Reading a nanobody interface one swap at a time

An arginine, with its long aliphatic stem and positively charged tip, sits on a strand of a TNase-like domain-containing protein from Methanobacteriaceae. That protein is the target here, and the binder is a nanobody of 123 residues.

Target sequence: MSTNLNLEISNNSSHYDANGLCYHVVDGDTIDIDTVGRIRLVGINTPEKNQPGYQQAKNFVKKACLGKEVYLDIDNAKHYDKYGRVLAVVYVNGVNINKALLKGGYADIMYIRPSEFNPYSWTT

Starting nanobody: EVQLLESGGGLVQPGGSLRLSCAASGFTFRRYQMSWVRQAPGKGPEWVSGILGNGLVSYYADSVKGRFTISRDNSKNTLYLQMNSLRAEDTAVYYCARENLDDDPGKDPFAYRGQGTLVTVSS

The two are predicted to dock like this:
């Protein structure tokens, strides 16, 4: 499958803060990474379980991330949310998955300050 | 079952130091983010610090940044908090907490915690 890899490693982060195996996908914006913990994909929101598009977004993330080594750019302005999930941009093979979810129509922008990431920059 | 046992609390003067420890069992320690959470008398829980499962990235509340250092030793299933330059407002019961991986985001993020260890900072 030819995904557009030229989207992928942003000028905002030429090195990653953490990496590990994605062993579980909770939903389209939440994944579990071995030896790292639970990650919330920052700057985006995917449909909730009882909303249209939930399974499509979850399946996209499963295909992109599950069973793969993922790399994380953790939000230096706010490291985690009120549920204890690490807020990050997720990369697989250099592809920004947060951006891919937006560009693919699986997610809406959810820009909550403070954040070092501006998700409106991923729509252009 | 998840078991967490905090130790190392005590009475200390302002400007002093303490090192807290937390012994973990009943789960694969290295897979989970861990946190220190504190609760002062008459107040709700306050998150203090967190650390990724592999120990490579740590986070701190603004109120403790530069004074506290979280660490973990995955070979010993132990979490630590080095507390320096202690102040009266650091007085609280300190809890070791494992991240809550419940799929329901409305659940208590600090449900998996020990009995706590009391830190009192007083002149």
């Amino acid at each position: 499958m030819s995904t557009n890899l030229n989207l992928e490693i942003s000028n905002n982060s030429s090195h990653y803060d953490a990496n590990g195996l994605c062993y579980h996908v909770v939903d389209g914006d939440t994944i579990d990474i071995d030896t790292v913990g639970r990650i919330r994909l920052v700057g985006i929101n995917t449909p909730e379980k009882n909303q249209p598009g939930y399974q499509q977004a979850k399946n996209f993330v499963k295909k992109a991330c599950l069973g793969k080594e993922v790399y994380l750019d953790i939000d230096n302005a706010k490291h985690y949310d009120k549920y204890g999930r690490v807020l990050a941009v997720v990369y697989v093979n250099g592809v920004n998955i947060n951006k891919a979810l937006l560009k693919g129509g699986y997610a809406d922008i959810m820009y909550i300050r403070p954040s070092e990431f501006n998700p409106y920059s991923w729509t252009t | 079952e998840v078991q967490l046992l905090e130790s190392g609390g005590g009475l200390v003067q302002p400007g002093g130091s303490l090192r807290l420890s937390c012994a973990a069992s009943g789960f694969t320690f290295r897979r989970y983010q861990m946190s220190w959470v504190r609760q002062a008398p008459g107040k709700g829980p306050e998150w203090v610090s967190g650390i990724l499962g592999n120990g490579l990235v740590s986070y701190y509340a603004d109120s403790v940044k530069g004074r506290f250092t979280i660490s973990r030793d995955n070979s010993k299933n132990t979490l630590y908090l080095q507390m320096n330059s202690l102040r009266a407002e650091d007085t609280a019961v300190y809890y070791c907490a494992r991240e809550n991986l419940d799929d329901d985001p409305g659940k208590d993020p600090f449900a998996y915690r020990g009995q706590g260890t009391l830190v009192t900072v007083s002149s």

All structures and all shifts in binding described here come from computation, and none has been checked by experiment. Residues are numbered sequentially along each chain, without an antibody numbering scheme. Each variant makes one swap in the current lead, the best design so far, which at first is the starting nanobody.

1. What happens with Y to E at position 59, in the binder's CDR2? The variant comes out behind in the prediction. An aromatic ring gives way to a negative charge, but neither the start nor the variant settles reliably on the target, so contacts cannot explain the loss.

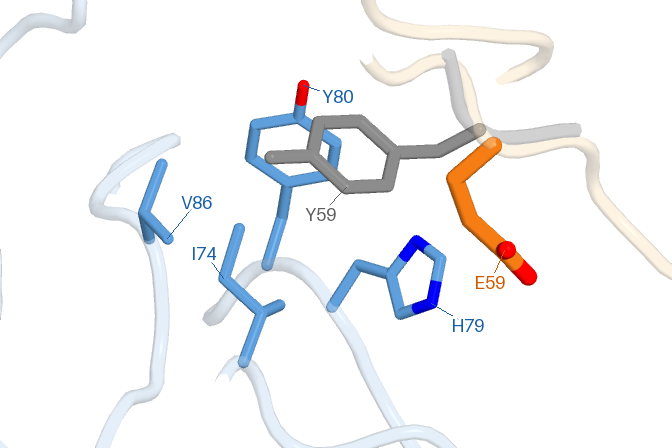
Y to E at binder position 59, with the old side chain in gray, the new one in orange, and target I74, H79, Y80 and V86 in blue. In every panel, a dashed line is a polar contact in that particular model; the description keeps to bonds found in a majority of the models.

2. How does G to W at position 106, in CDR3, fare? Predicted affinity decreases. A bulky ring in place of flexible glycine may restrict the loop, though without a dependable pose for either design this is only a guess.

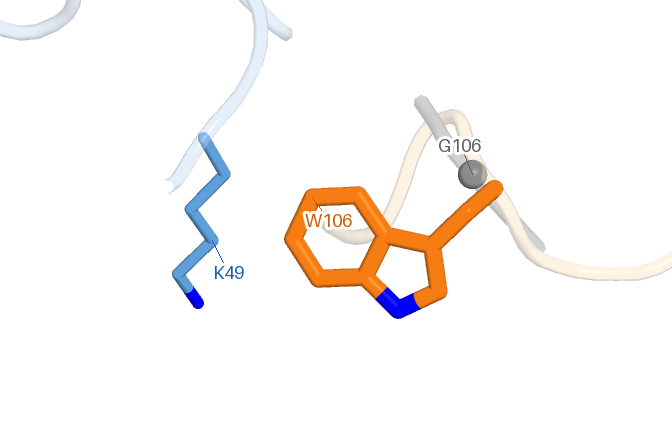
G to W at position 106 near target K49, with the old binder laid onto the new pose.

3. Does R to K at position 30, in CDR1, make a difference? The prediction stays about level, and the swap is not kept. Binder K30 rests against target T35, whereas the arginine had no trustworthy placement. Both side chains are long and positive, which may be why they fare alike.

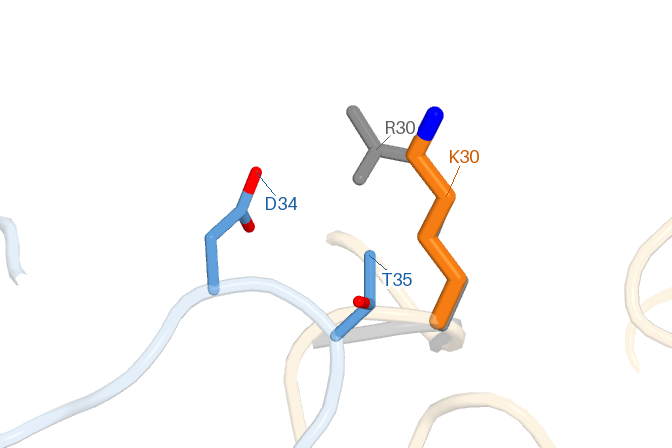
R to K at position 30, beside target D34 and T35.

4. What does Q to W at position 33, in CDR1, do? It lowers predicted affinity. A polar amide becomes a large aromatic ring, and the binder's placement is uncertain both before and after.

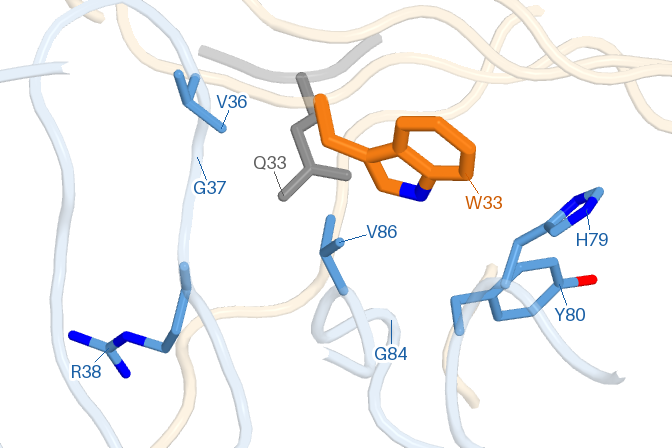
Q to W at position 33, with target residues including V36, R38, Y80 and V86.

5. How about D to W at position 102, in CDR3? This variant falls behind the current lead in the prediction. It trades a negative charge for a broad hydrophobic surface, but no reliable contacts emerge to show why that hurts.

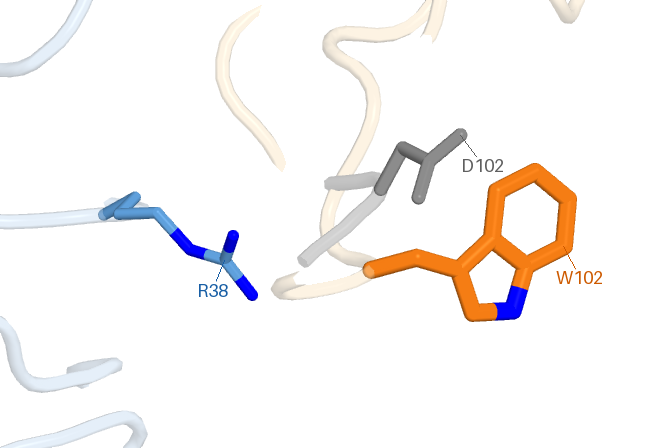
D to W at position 102, beside target R38.

6. What follows from P to D at position 109, also in CDR3? Modelled affinity drops. Proline restrains the backbone, while aspartate frees it and adds a charge. Either change could matter, and the uncertain poses cannot tell them apart.

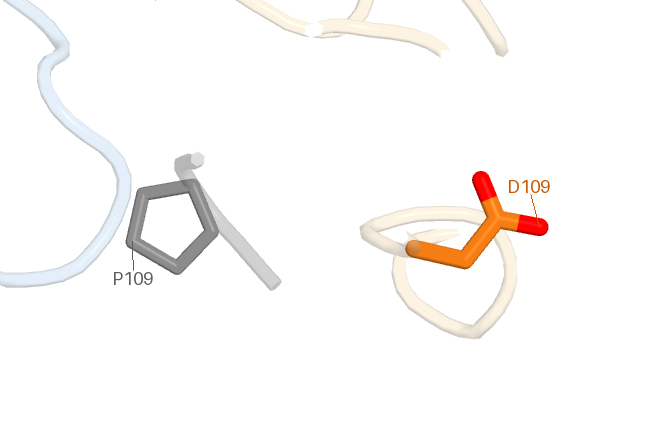
P to D at position 109, with the old binder laid onto the new pose and no target residue close enough to draw.

7. Where does Q to P at position 33 leave the design? It ends up behind in the prediction. Proline removes a backbone hydrogen-bond donor and may distort this end of CDR1, although neither design is placed well enough to check.

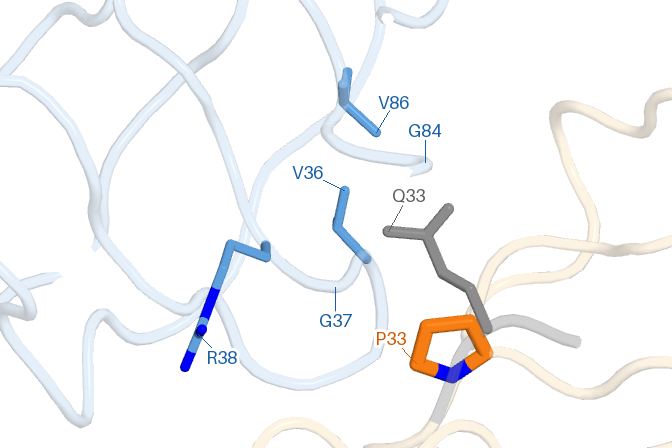
Q to P at position 33, with target V36, G37, R38, G84 and V86.

8. What is the effect of D to Y at position 103, in CDR3? Predicted affinity decreases, so the starting nanobody remains the current lead. A small acid becomes an aromatic residue, but the binding arrangement stays unresolved and offers no explanation.

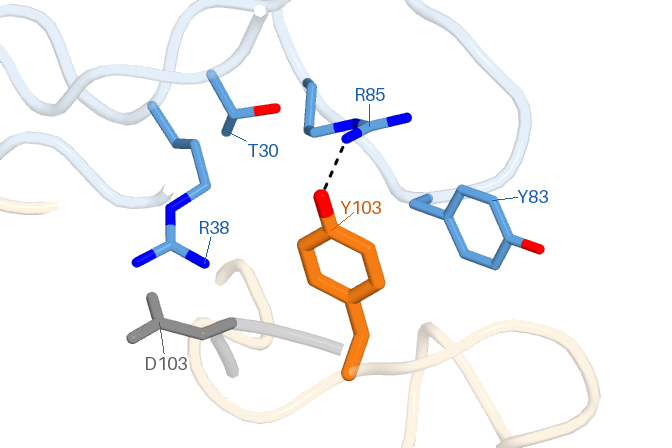
D to Y at position 103 near target T30, R38, Y83 and R85, with the old binder laid onto the new pose.

9. How does Q to L at position 33 compare? It comes out ahead in the prediction and becomes the current lead. The binder now has a credible pose, in which L33 just grazes target V36, G37, Y80, G84 and V86. Since tryptophan and proline both do worse than glutamine, hydrophobicity alone is not enough. A medium-sized aliphatic side chain probably suits this largely nonpolar patch without crowding it or straining the binder's backbone.

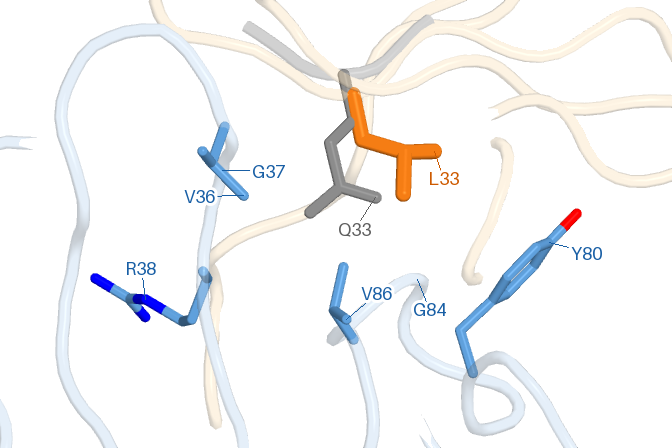
Q to L at position 33, with target V36, G37, R38, Y80, G84 and V86.

10. With L33 in place, what does E to Q at position 99, in CDR3, bring? Predicted affinity is essentially unchanged, and the current lead keeps its glutamate. Binder E99 hydrogen-bonds to the backbone of target R38. Q99 retains that bond, adds one to the backbone of target G84, and lies against G37 and R38. Meanwhile, binder framework residue W47 loses its hydrogen bond to target Y80, so the gains and the loss may cancel.

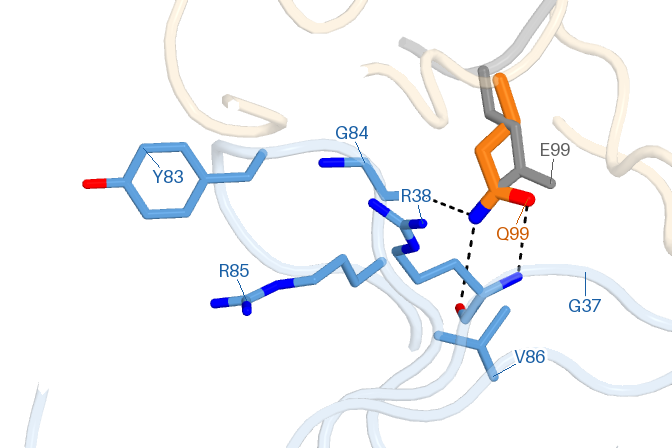
E to Q at position 99, with target residues including G37, R38 and G84.

11. What comes of G to F at position 53, in CDR2? The variant lands far behind in the prediction. Binder G53 forms backbone-to-backbone hydrogen bonds with target T35 and V36, and with phenylalanine the complex no longer has a reliable pose. Such a close approach of the two main chains likely leaves no room for a ring.

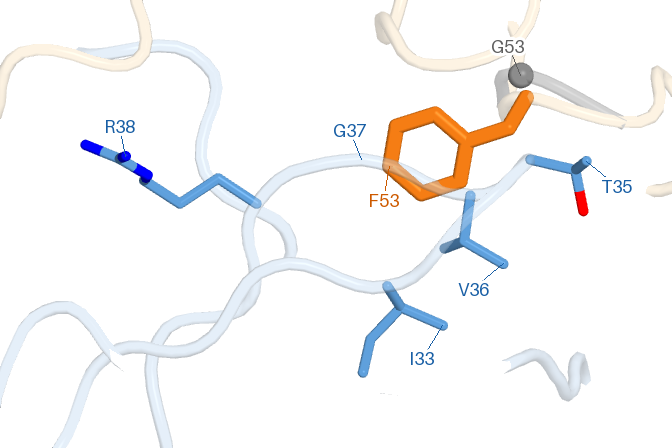
G to F at position 53 near target I33, T35, V36, G37 and R38, with the variant laid onto the earlier design's pose.

12. And E to I at position 99? Predicted affinity decreases sharply, and the swap is dropped. Isoleucine's side chain cannot replace the glutamate's hydrogen bond to the backbone of target R38, and the binder's placement becomes uncertain. This suggests that the target backbone here needs a polar partner, though isoleucine's branched shape could also fit poorly.

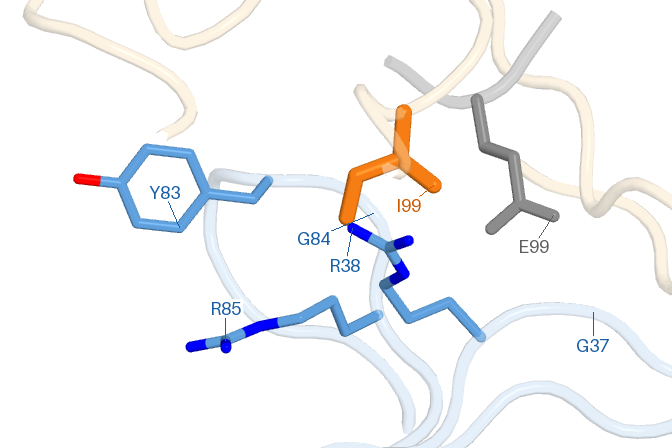
E to I at position 99, with target G37, R38, Y83, G84 and R85.

13. How does the design respond to L to H at position 101, in CDR3? Predicted affinity increases, and this variant becomes the current lead. Like the leucine, H101 lies against target R38, although the hydrogen bond from its own backbone to that arginine is absent in this model. Elsewhere, binder R30 gains a main-chain hydrogen bond with target T35, and binder E99 settles against R38. The bond from binder W47 to target Y80 disappears, as does the contact of binder P109 with target K82. The benefit may come from a shift across the interface, since the local contacts do not explain it.

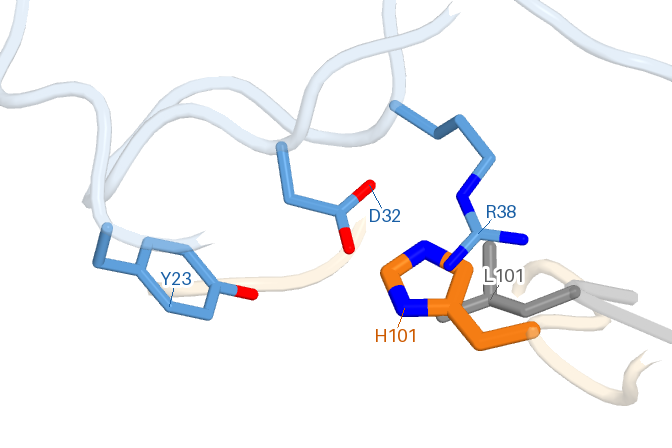
L to H at position 101, with target Y23, D32 and R38.

14. What does R to Y at position 30 change? It puts the variant far behind in the prediction, so arginine stays. Binder R30 makes a salt bridge with target D34, and both touches T35 and shares a backbone hydrogen bond with it. Tyrosine keeps only the packing, and a new bond from the backbone of binder D102 to target R38 does not make up the difference. Together with lysine's level result on the starting design, this points to positive charge as the useful feature.

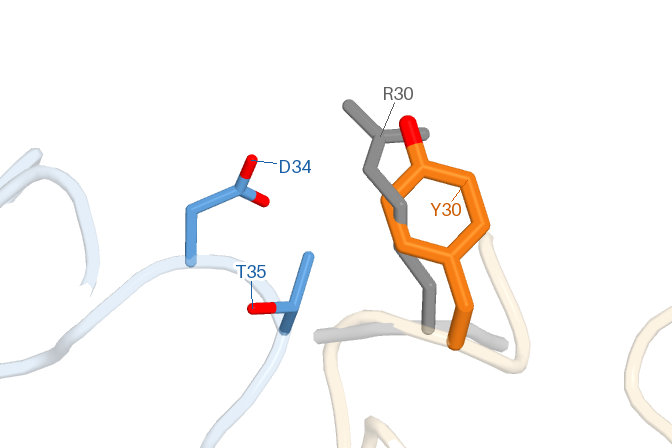
R to Y at position 30, beside target D34 and T35.

15. What does E to Q at position 99 do in a binder carrying L33 and H101? Predicted affinity increases greatly, and the swap is kept. Q99 preserves the glutamate's packing against target R38 and the bond to its backbone, and adds a bond to the backbone of G84. Contact with target G37 is lost, as is that between binder Y59 and target Y80. An amide can both donate and accept hydrogen bonds, which plausibly lets it bridge two stretches of target backbone. Yet the G84 bond also forms in variant 10 without benefit, and the two backgrounds differ only at position 101. One possible reason is that the H101 design already lacks the W47 hydrogen bond, so glutamine no longer carries that cost.

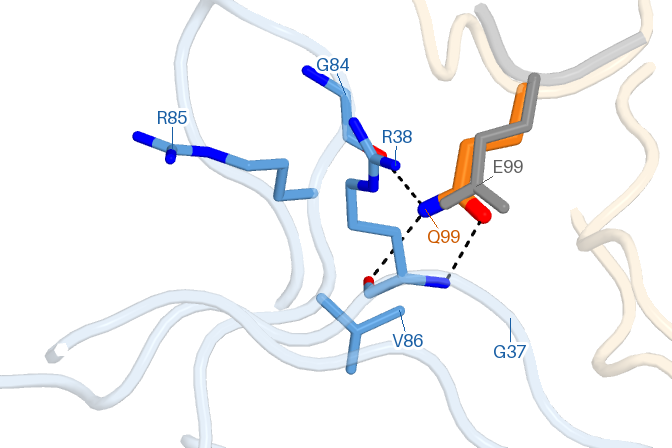
E to Q at position 99, with target G37, R38, G84, R85 and V86.

The best design overall is variant 15, which carries Q to L at position 33, L to H at position 101 and E to Q at position 99. It comes out far ahead of the start in the prediction, and its interface is modelled with confidence.

Final nanobody: EVQLLESGGGLVQPGGSLRLSCAASGFTFRRYLMSWVRQAPGKGPEWVSGILGNGLVSYYADSVKGRFTISRDNSKNTLYLQMNSLRAEDTAVYYCARQNHDDDPGKDPFAYRGQGTLVTVSS

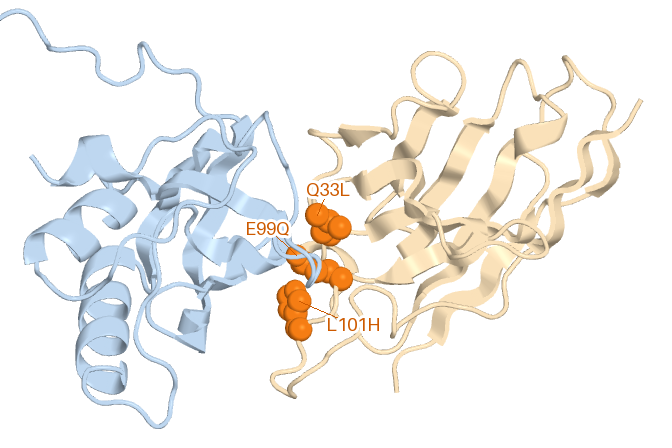
The whole final complex, with the target in pale blue, the binder in pale orange and the side chains that differ from the start as orange spheres.

Against this target, the predictions favor a binder that pairs with exposed backbone and gathers around target R38. In CDR3, that means a polar amide at position 99 to reach the backbones of R38 and G84, together with histidine at 101, which in the final model lies against R38 and bonds to it through its own backbone. In CDR1, they favor a medium aliphatic residue at 33, next to target Y80, and a positive charge at 30, where arginine joins binder R31 in salt bridges to target D34. In CDR2, glycine at 53 lets the main chain pair with target T35 and V36.

Other modelled contacts complete the interface: binder W47 meets target Y80, L52 meets V36, N54 meets T35, Y59 meets H79, and P109 meets Y83. The predictions disfavor a bulky ring at binder position 53, isoleucine at 99, tyrosine at 30, and tryptophan or proline at 33. Acids at 59 or 109 and aromatics at 102, 103 or 106 also fall behind, though they are tried only on the poorly placed starting design.